An arginine on a helix of the target, UPF0102 protein SAMN06298214_1914 from Bacteroidales, marks the site studied here. A tyrosine and a leucine flank it, and strands bearing both hydrophobic and acidic side chains lie nearby. The binder is a 118-residue nanobody. All structures are computed, and every effect on binding is a prediction drawn from the modelled interface, not a measurement.

Target sequence: MRTDRATVGRKGEEEASSYLARLGHRILARNWRNGHLELDIITLLGNELHIVEVKSRVAPVMAEPEQNVRRDKQRRMVAAANAFLRSADRKGLPADLEIIFDVMSVVFFGTGADFEIEYYPNAFIPLYA

Starting binder sequence: QVQLVESGGGLVQPGGSLRLSCVDSRSTISRAVSNWYRQAPGKERELVAALYPNGDTRYADSVKGRFTISRDNAKNTVYLQMRDLKPEDTAVYYCNLVSPRSSSDDPWGQGTQVTVSS

Structure prediction before any mutation:
């Protein structure tokens, strides 16, 4: 199956979101935007706010999906997380939130619905000021 | 039909210990997230412990330091070691596997009762 990048990305985010819900996460937002800032999936698990970056690929994958997030992307994710925390969407969430940055790899096989996930919770800890 | 079988529950005095077992008859645990949930009468089911494929664990705050989740892939078994049990730990305990593949097969056990006398 030849699928454009937008379709693969959308399917990957759908499967990632479903997986997180099955793990007990409450999905707060998908494709959250503030100007140029984007977050793929935002969830709540207890008092943890998870900012999840989804990497969608179609097999064959020549190397293991990289769990690292480039520094410039990390900065944008932190900026977007801060914007979320200042938004109305923050209301009703626990007062003592821990902000966790995750990576999720979704690899699709063959023509369709078959996929495999690799989930990297707490994939990076932002050290920026 | 029944893929997961919990055992090891029972009646125990406060401060006691129990080890719960969950046997996966289809041998799928090695790549799944293994979970223990519990449900007390009149309460919602809550996540007690999770064991990720990479070995990471998560615990509910109420059981941290007292409960340990583990698995033995050769025996297709997930364990919950419970120490220093308290009356509020009284519940039916369920194991659950969350597959990293298609979402259609996240099996649940039928549960095992744990009762801590007060």
């Amino acid at each position: 199956m030849r699928t454009d990048r937008a379709t693969v990305g959308r399917k990957g985010e759908e499967e990632a979101s479903s997986y997180l819900a099955r793990l007990g996460h409450r999905i707060l937002a998908r494709n959250w935007r503030n100007g140029h800032l984007e977050l793929d999936i935002i969830t709540l698990l207890g008092n943890e706010l998870h900012i999840v970056e989804v990497k969608s690929r179609v097999a064959p994958v020549m190397a293991e999906p990289e769990q690292n997030v480039r520094r410039d992307k990390q900065r944008r994710m932190v900026a977007a997380a801060n914007a979320f925390l200042r938004s109305a969407d923050r209301k009703g969430l626990p007062a003592d939130l821990e902000i966790i940055f995750d990576v999720m790899s979704v690899v699709f096989f063959g023509t369709g619905a078959d996929f495999e996930i690799e989930y990297y919770p707490n994939a990076f800890i932002p050290l920026y000021a | 039909q029944v893929q997961l079988v919990e055992s090891g529950g029972g009646l125990v005095q406060p401060g006691g210990s129990l080890r719960l077992s969950c046997v996966d008859s289809r041998s799928t645990i090695s790549r799944a997230v293994s979970n223990w949930y519990r449900q007390a009468p009149g309460k919602e089911r809550e996540l007690v412990a999770a064991l990720y494929p990479n070995g990471d664990t998560r615990y509910a705050d109420s059981v941290k330091g007292r409960f340990t989740i583990s698995r033995d892939n050769a025996k297709n078994t997930v364990y919950l070691q419970m120490r220093d049990l308290k009356p509020e730990d009284t519940a039916v305990y369920y194991c659950n596997l969350v597959s990293p593949r298609s979402s259609s097969d996240d099996p649940w056990g039928q549960g095992t009762q744990v009762t801590v006398s007060s």

Residues are numbered sequentially along each chain, without an antibody numbering scheme. In the starting complex, the binder's CDR3 lies against target Y19, R22, L23, E116 and I117. Its CDR1 reaches target L23 and E116, and its CDR2 reaches target E48 and Y119. Each design adds one mutation to the baseline, the best binder so far, which is initially the starting sequence.

The first design is P100→L in CDR3, where the proline makes a backbone-to-backbone hydrogen bond with target I117. With leucine in the binder, predicted affinity falls sharply. No reliable bound arrangement emerges, possibly because a long, branched side chain does not fit where the two backbones meet.

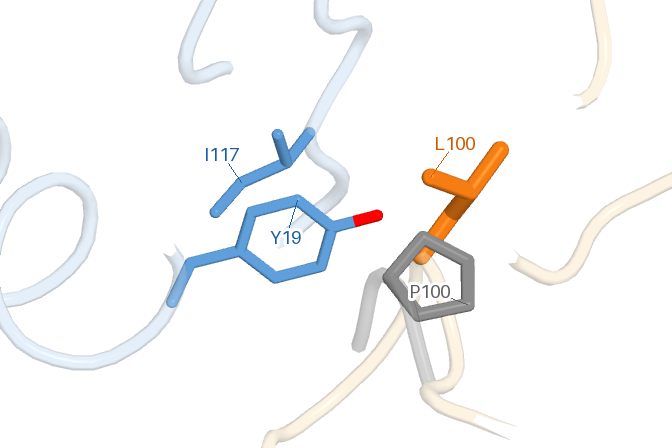
P100→L beside target Y19 and I117, with the old side chain in gray, the new one in orange and target residues in blue. Here and below, any dashes link polar atoms that lie close in one sampled model; the text follows the consensus of the predictions, so the two can differ.

Consider Y52→R in CDR2, which replaces a tyrosine resting on target Y119. Relative to the baseline, predicted affinity is neither raised nor lowered appreciably. The arginine lies against target P121 instead, suggesting that the aromatic contact is dispensable. The tyrosine is kept.

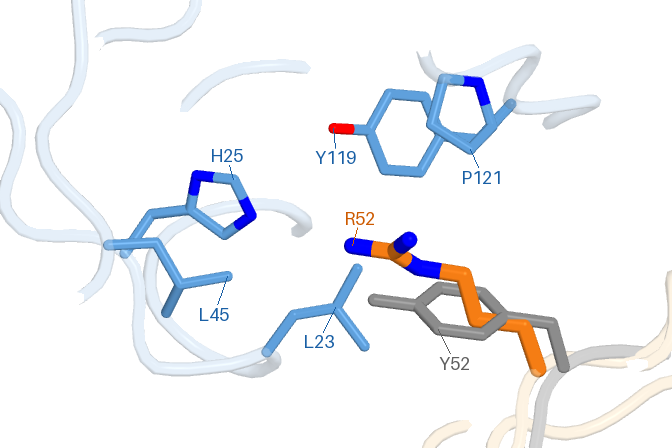
Y52→R with target L23, H25, L45, Y119 and P121.

V98→D alters a CDR3 valine nestled against target Y19, R22 and L23. The computed effect is strongly unfavorable for binding. The complex cannot be modelled with confidence. Although target R22 offers an opposite charge, the valine's surroundings are largely nonpolar, and stripping water from a carboxylate there is probably too costly.

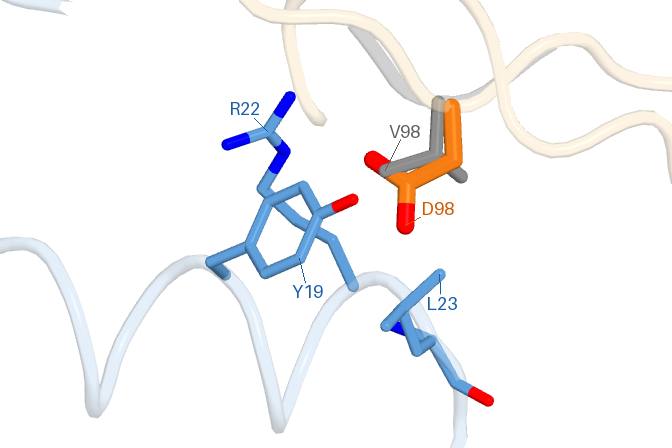
V98→D, overlaid on the baseline pose, with target Y19, R22 and L23.

Y52→N again removes the ring that meets target Y119. The variant is predicted to associate about as readily as the baseline. Asparagine only grazes target P121, so packing at this position appears to contribute little. The baseline is unchanged.

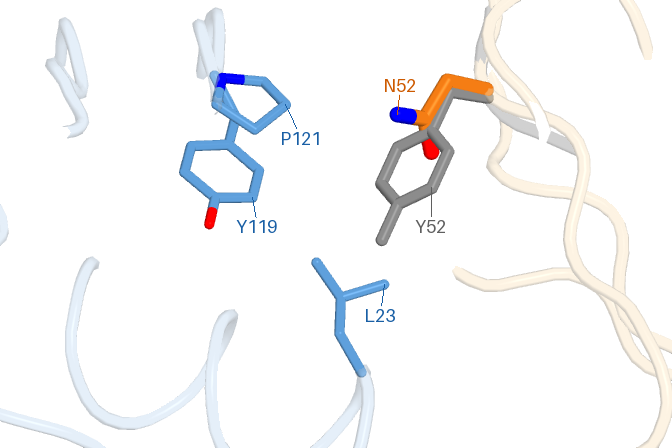
Y52→N with target L23, Y119 and P121.

For P100→A, at the proline whose backbone pairs with target I117, predicted binding is steady. Alanine preserves that hydrogen bond and contacts target Y19 and I117, while binder S102 gains a hydrogen bond to the backbone of target F115. A methyl group seems to fit where leucine does not, but it offers no clear advantage and is not carried forward.

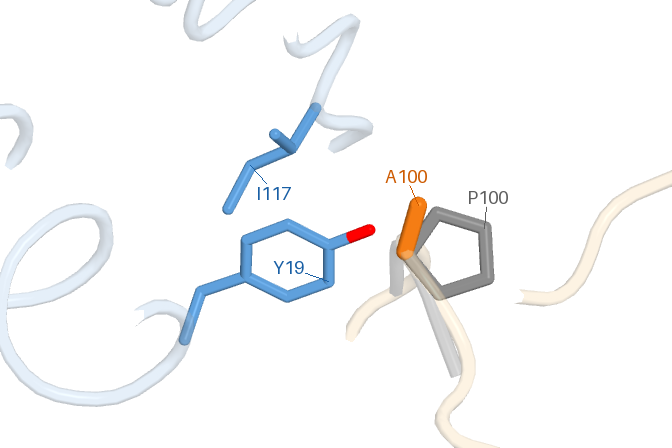
P100→A with target Y19 and I117.

D106→Q changes the CDR3 aspartate that forms a salt bridge with target R22. When glutamine is introduced, modelled affinity drops steeply. The binder has no dependable placement on the target. Glutamine can form hydrogen bonds but has no charge, so the ion pair likely helps anchor the loop.

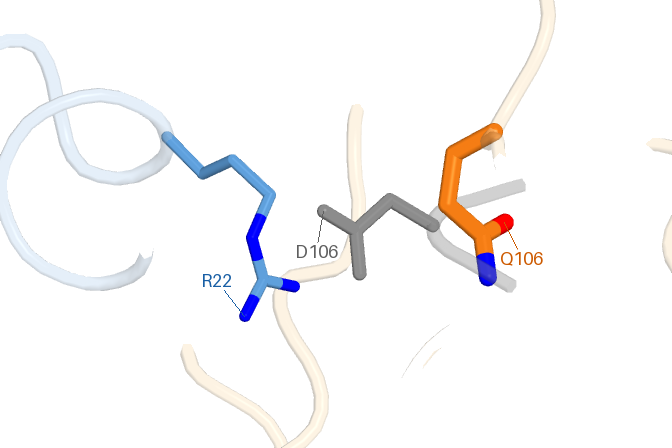
D106→Q with target R22.

V98→E returns to the valine in contact with target Y19, R22 and L23. Predicted affinity is greatly lowered against the baseline. Again no trustworthy complex results. The extra reach of glutamate over aspartate does not help, consistent with a spot that suits a compact nonpolar group.

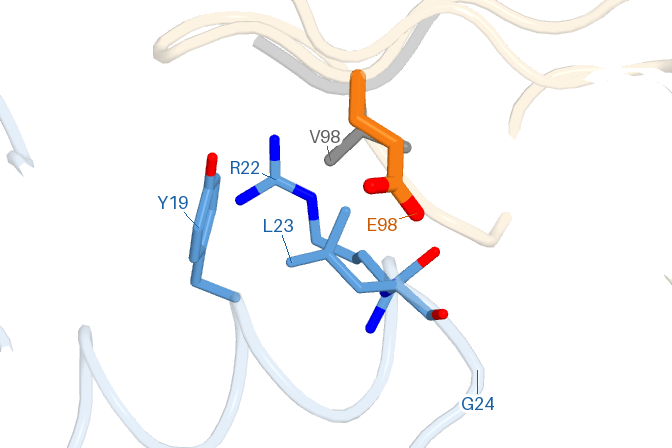
V98→E, overlaid on the baseline pose, with target Y19, R22, L23 and G24.

S103→W replaces a CDR3 serine lying against target R22. The computed effect is favorable for binding, and this design becomes the baseline. Tryptophan contacts a different patch, target F109 and D114, and binder S102 gains a hydrogen bond to the backbone of target F115. That bond also appears with P100→A without a gain, so the broad indole ring covering additional surface is the likelier cause.

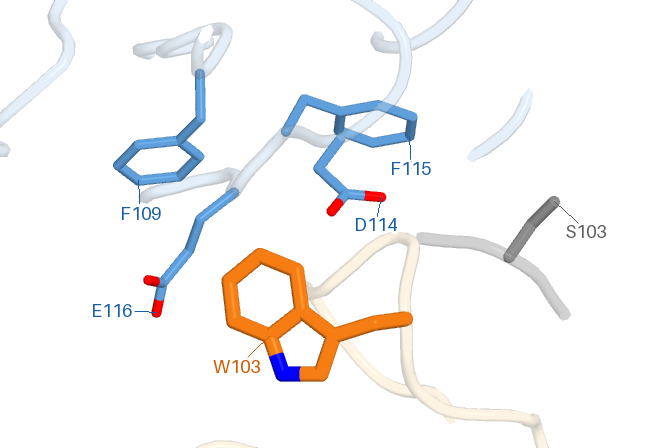
S103→W, with the previous binder overlaid on the new pose, beside target F109, D114, F115 and E116.

Y52→E acts on a tyrosine that, in the current baseline, only brushes target L23 and L45. This variant is predicted to associate far less readily. Glutamate makes only a glancing contact with target P121, and the contacts alone do not explain the loss. Since arginine and asparagine are tolerated on the earlier baseline, negative charge may be the problem on a face that includes target E48.

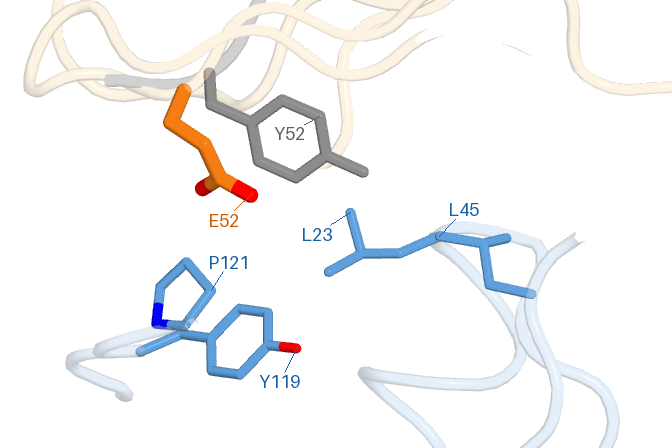
Y52→E with target L23, L45, Y119 and P121.

For P100→I, where the proline now both packs against target I117 and bonds to its backbone, predicted binding is much lower. Isoleucine keeps the hydrogen bond, but its side chain rests on target Y19 and E116 instead of I117. Together with the leucine result, this suggests that bulk is poorly accommodated even when the backbone pairing survives.

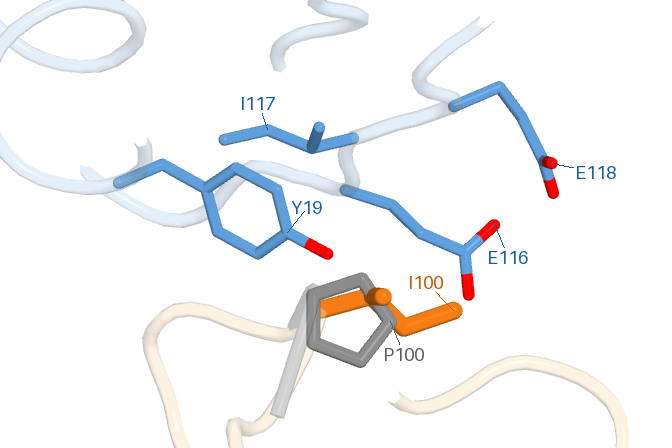
P100→I with target Y19, E116, I117 and E118.

P100→G removes the ring of the same proline, which lies on target I117. With glycine in place, expected affinity holds. The backbone hydrogen bond persists without the side-chain packing, and binder D106 adds packing against target R22. The position thus appears to need smallness more than rigidity. Proline remains in the baseline.

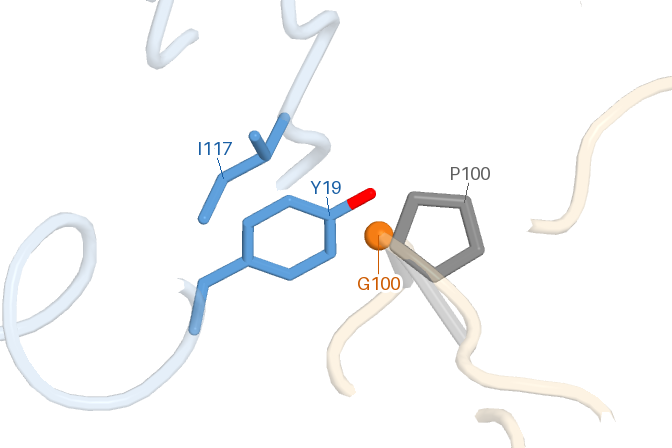
P100→G with target Y19 and I117.

Consider D56→Y, at a CDR2 aspartate with no consistent target contact. Predicted affinity is raised, and the mutation joins S103→W in the baseline. The tyrosine lies against target P121 and N122. Aromatic rings pack well on proline, which probably turns an idle position into a useful one, and removing a negative charge near target E48 may also help.

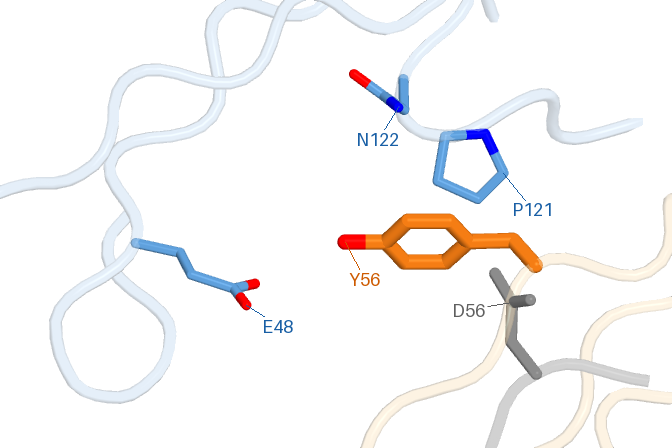
D56→Y with target E48, P121 and N122.

R58→Y replaces a CDR2 arginine that touches target L45 and forms a salt bridge with target E48. The modelled effect is favorable, and the mutation is carried forward. The new ring packs against target L45, G46 and E48, while binder Y56 gains a hydrogen bond to target E48 and a contact with target H50. The fit of the neighboring tyrosines apparently outweighs both the lost salt bridge and a new like-charge approach between binder framework D61 and target D96.

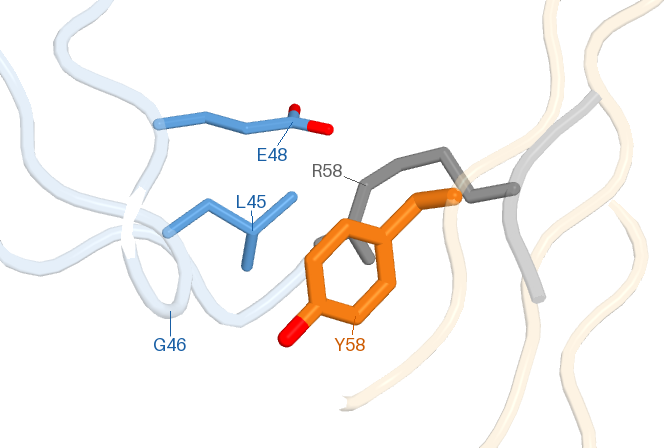
R58→Y with target L45, G46 and E48.

N54→S shortens a CDR2 asparagine that hydrogen-bonds to the backbone of target P121. The variant is expected to associate much less readily than the baseline. The binder adopts a different pose, in which the serine contacts and hydrogen-bonds to target E116. Serine may be too short to reach the original partner, a bond that seems to help hold CDR2 in register.

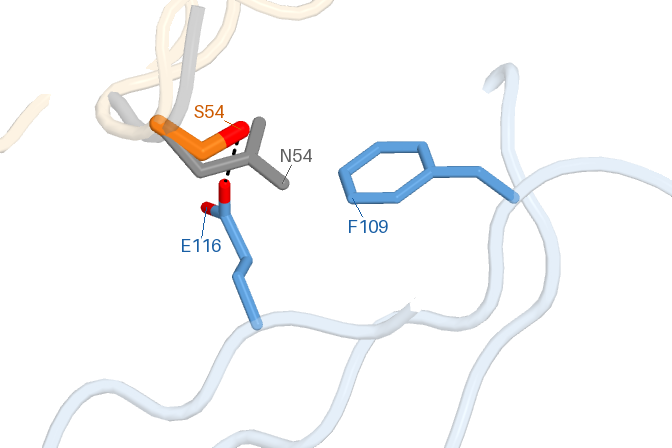
N54→S, with the previous binder overlaid on the new pose, beside target F109 and E116.

For V98→M, another change to the valine seated on target Y19, R22 and L23, computed binding is far lower. The pose changes, and methionine ends up against target V61 and A63, away from the original patch. Hydrophobicity alone therefore seems insufficient, and the compact, branched shape of valine probably matters too.

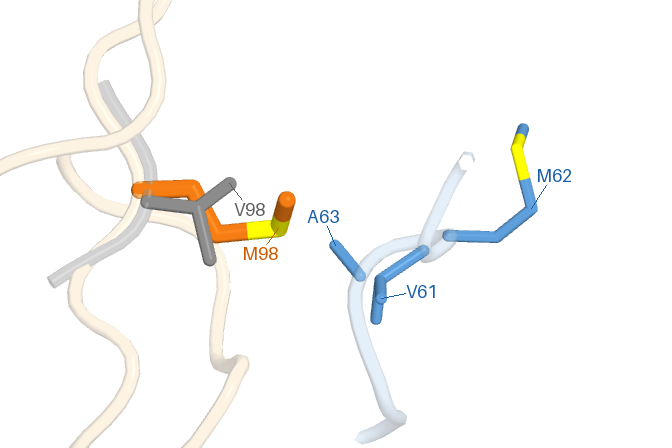
V98→M, with the previous binder overlaid on the new pose, beside target V61, M62 and A63.

P100→L is tested on the current baseline, where proline still packs on target I117 and pairs with its backbone. With leucine introduced, predicted affinity falls sharply again. No credible pose is found, so the added aromatic contacts do not appear to offset crowding at this position.

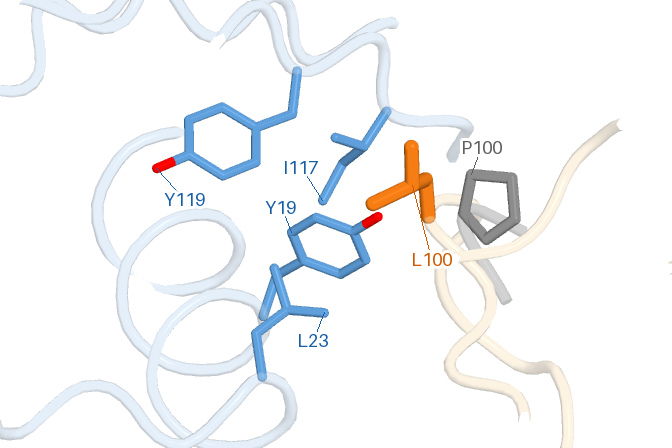
P100→L, overlaid on the baseline pose, with target Y19, L23, I117 and Y119.

Y58→W enlarges the CDR2 ring that covers target L45, G46 and E48. Predicted affinity is essentially level with the baseline. Tryptophan packs on target L45 and E48 and hydrogen-bonds to the L45 backbone. Binder Y56 loses its contact with target H50, while binder D61 is no longer close to target D96. These gains and losses plausibly cancel, and tyrosine is retained.

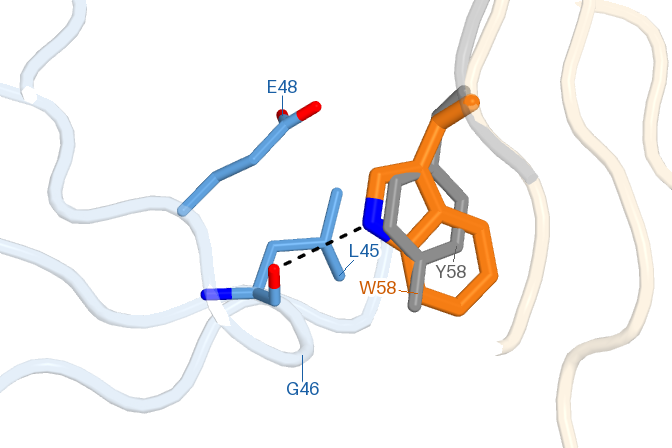
Y58→W with target L45, G46 and E48.

R101→H replaces a CDR3 arginine that lies along target E116 and forms a salt bridge with it. The predicted effect is strongly unfavorable, and the bound arrangement becomes uncertain. Histidine is shorter and mostly uncharged at neutral pH, so it probably cannot maintain the ion pair.

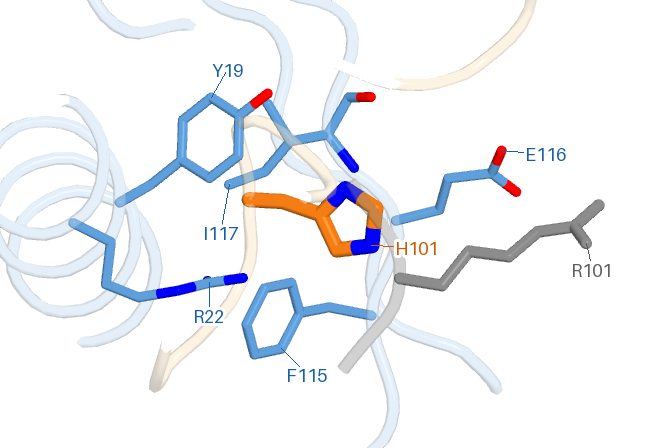
R101→H, overlaid on the baseline pose, with target Y19, R22, F115, E116 and I117.

The best design overall combines S103→W, D56→Y and R58→Y. Its interface is modelled with confidence, and its predicted binding is far better than that of the starting nanobody.

Final binder sequence: QVQLVESGGGLVQPGGSLRLSCVDSRSTISRAVSNWYRQAPGKERELVAALYPNGYTYYADSVKGRFTISRDNAKNTVYLQMRDLKPEDTAVYYCNLVSPRSWSDDPWGQGTQVTVSS

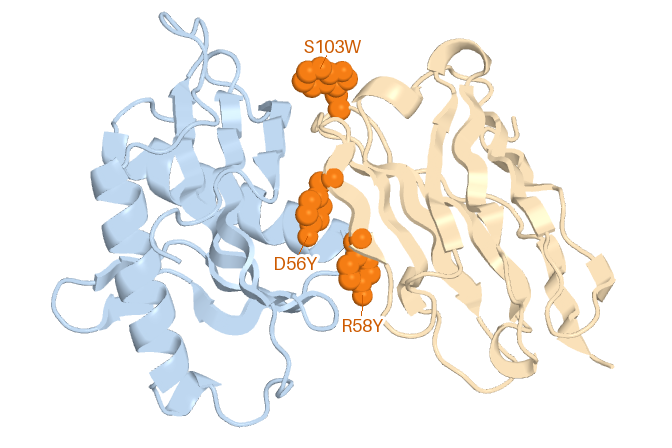
The final complex, with the target in pale blue, the binder in pale orange and the side chains that differ from the start as orange spheres.

Against this target, the predictions favor a closely fitted CDR3 held by complementary charges. They support a compact valine at binder position 98 against target Y19, R22 and L23, and proline, alanine or glycine at position 100, where the backbone pairs with target I117. They also support an acid at binder 106 for target R22 and an arginine at binder 101 for target E116. In CDR2, they favor keeping N54 for its hydrogen bond to the backbone of target P121. Binder R31 and V33 also contact target E116 and L23, respectively, but are untested.

The predicted gains come from aromatic side chains around this core: tryptophan at binder 103 on target F109 and D114, tyrosine at 56 near target E48, H50, P121 and N122, and tyrosine or tryptophan at 58 on target L45 and E48. Binder position 52 is more permissive, accepting tyrosine, arginine or asparagine. The predictions disfavor glutamate at 52, serine at 54, acids or methionine at 98, bulky branched residues at 100, and loss of the charge at 101 or 106.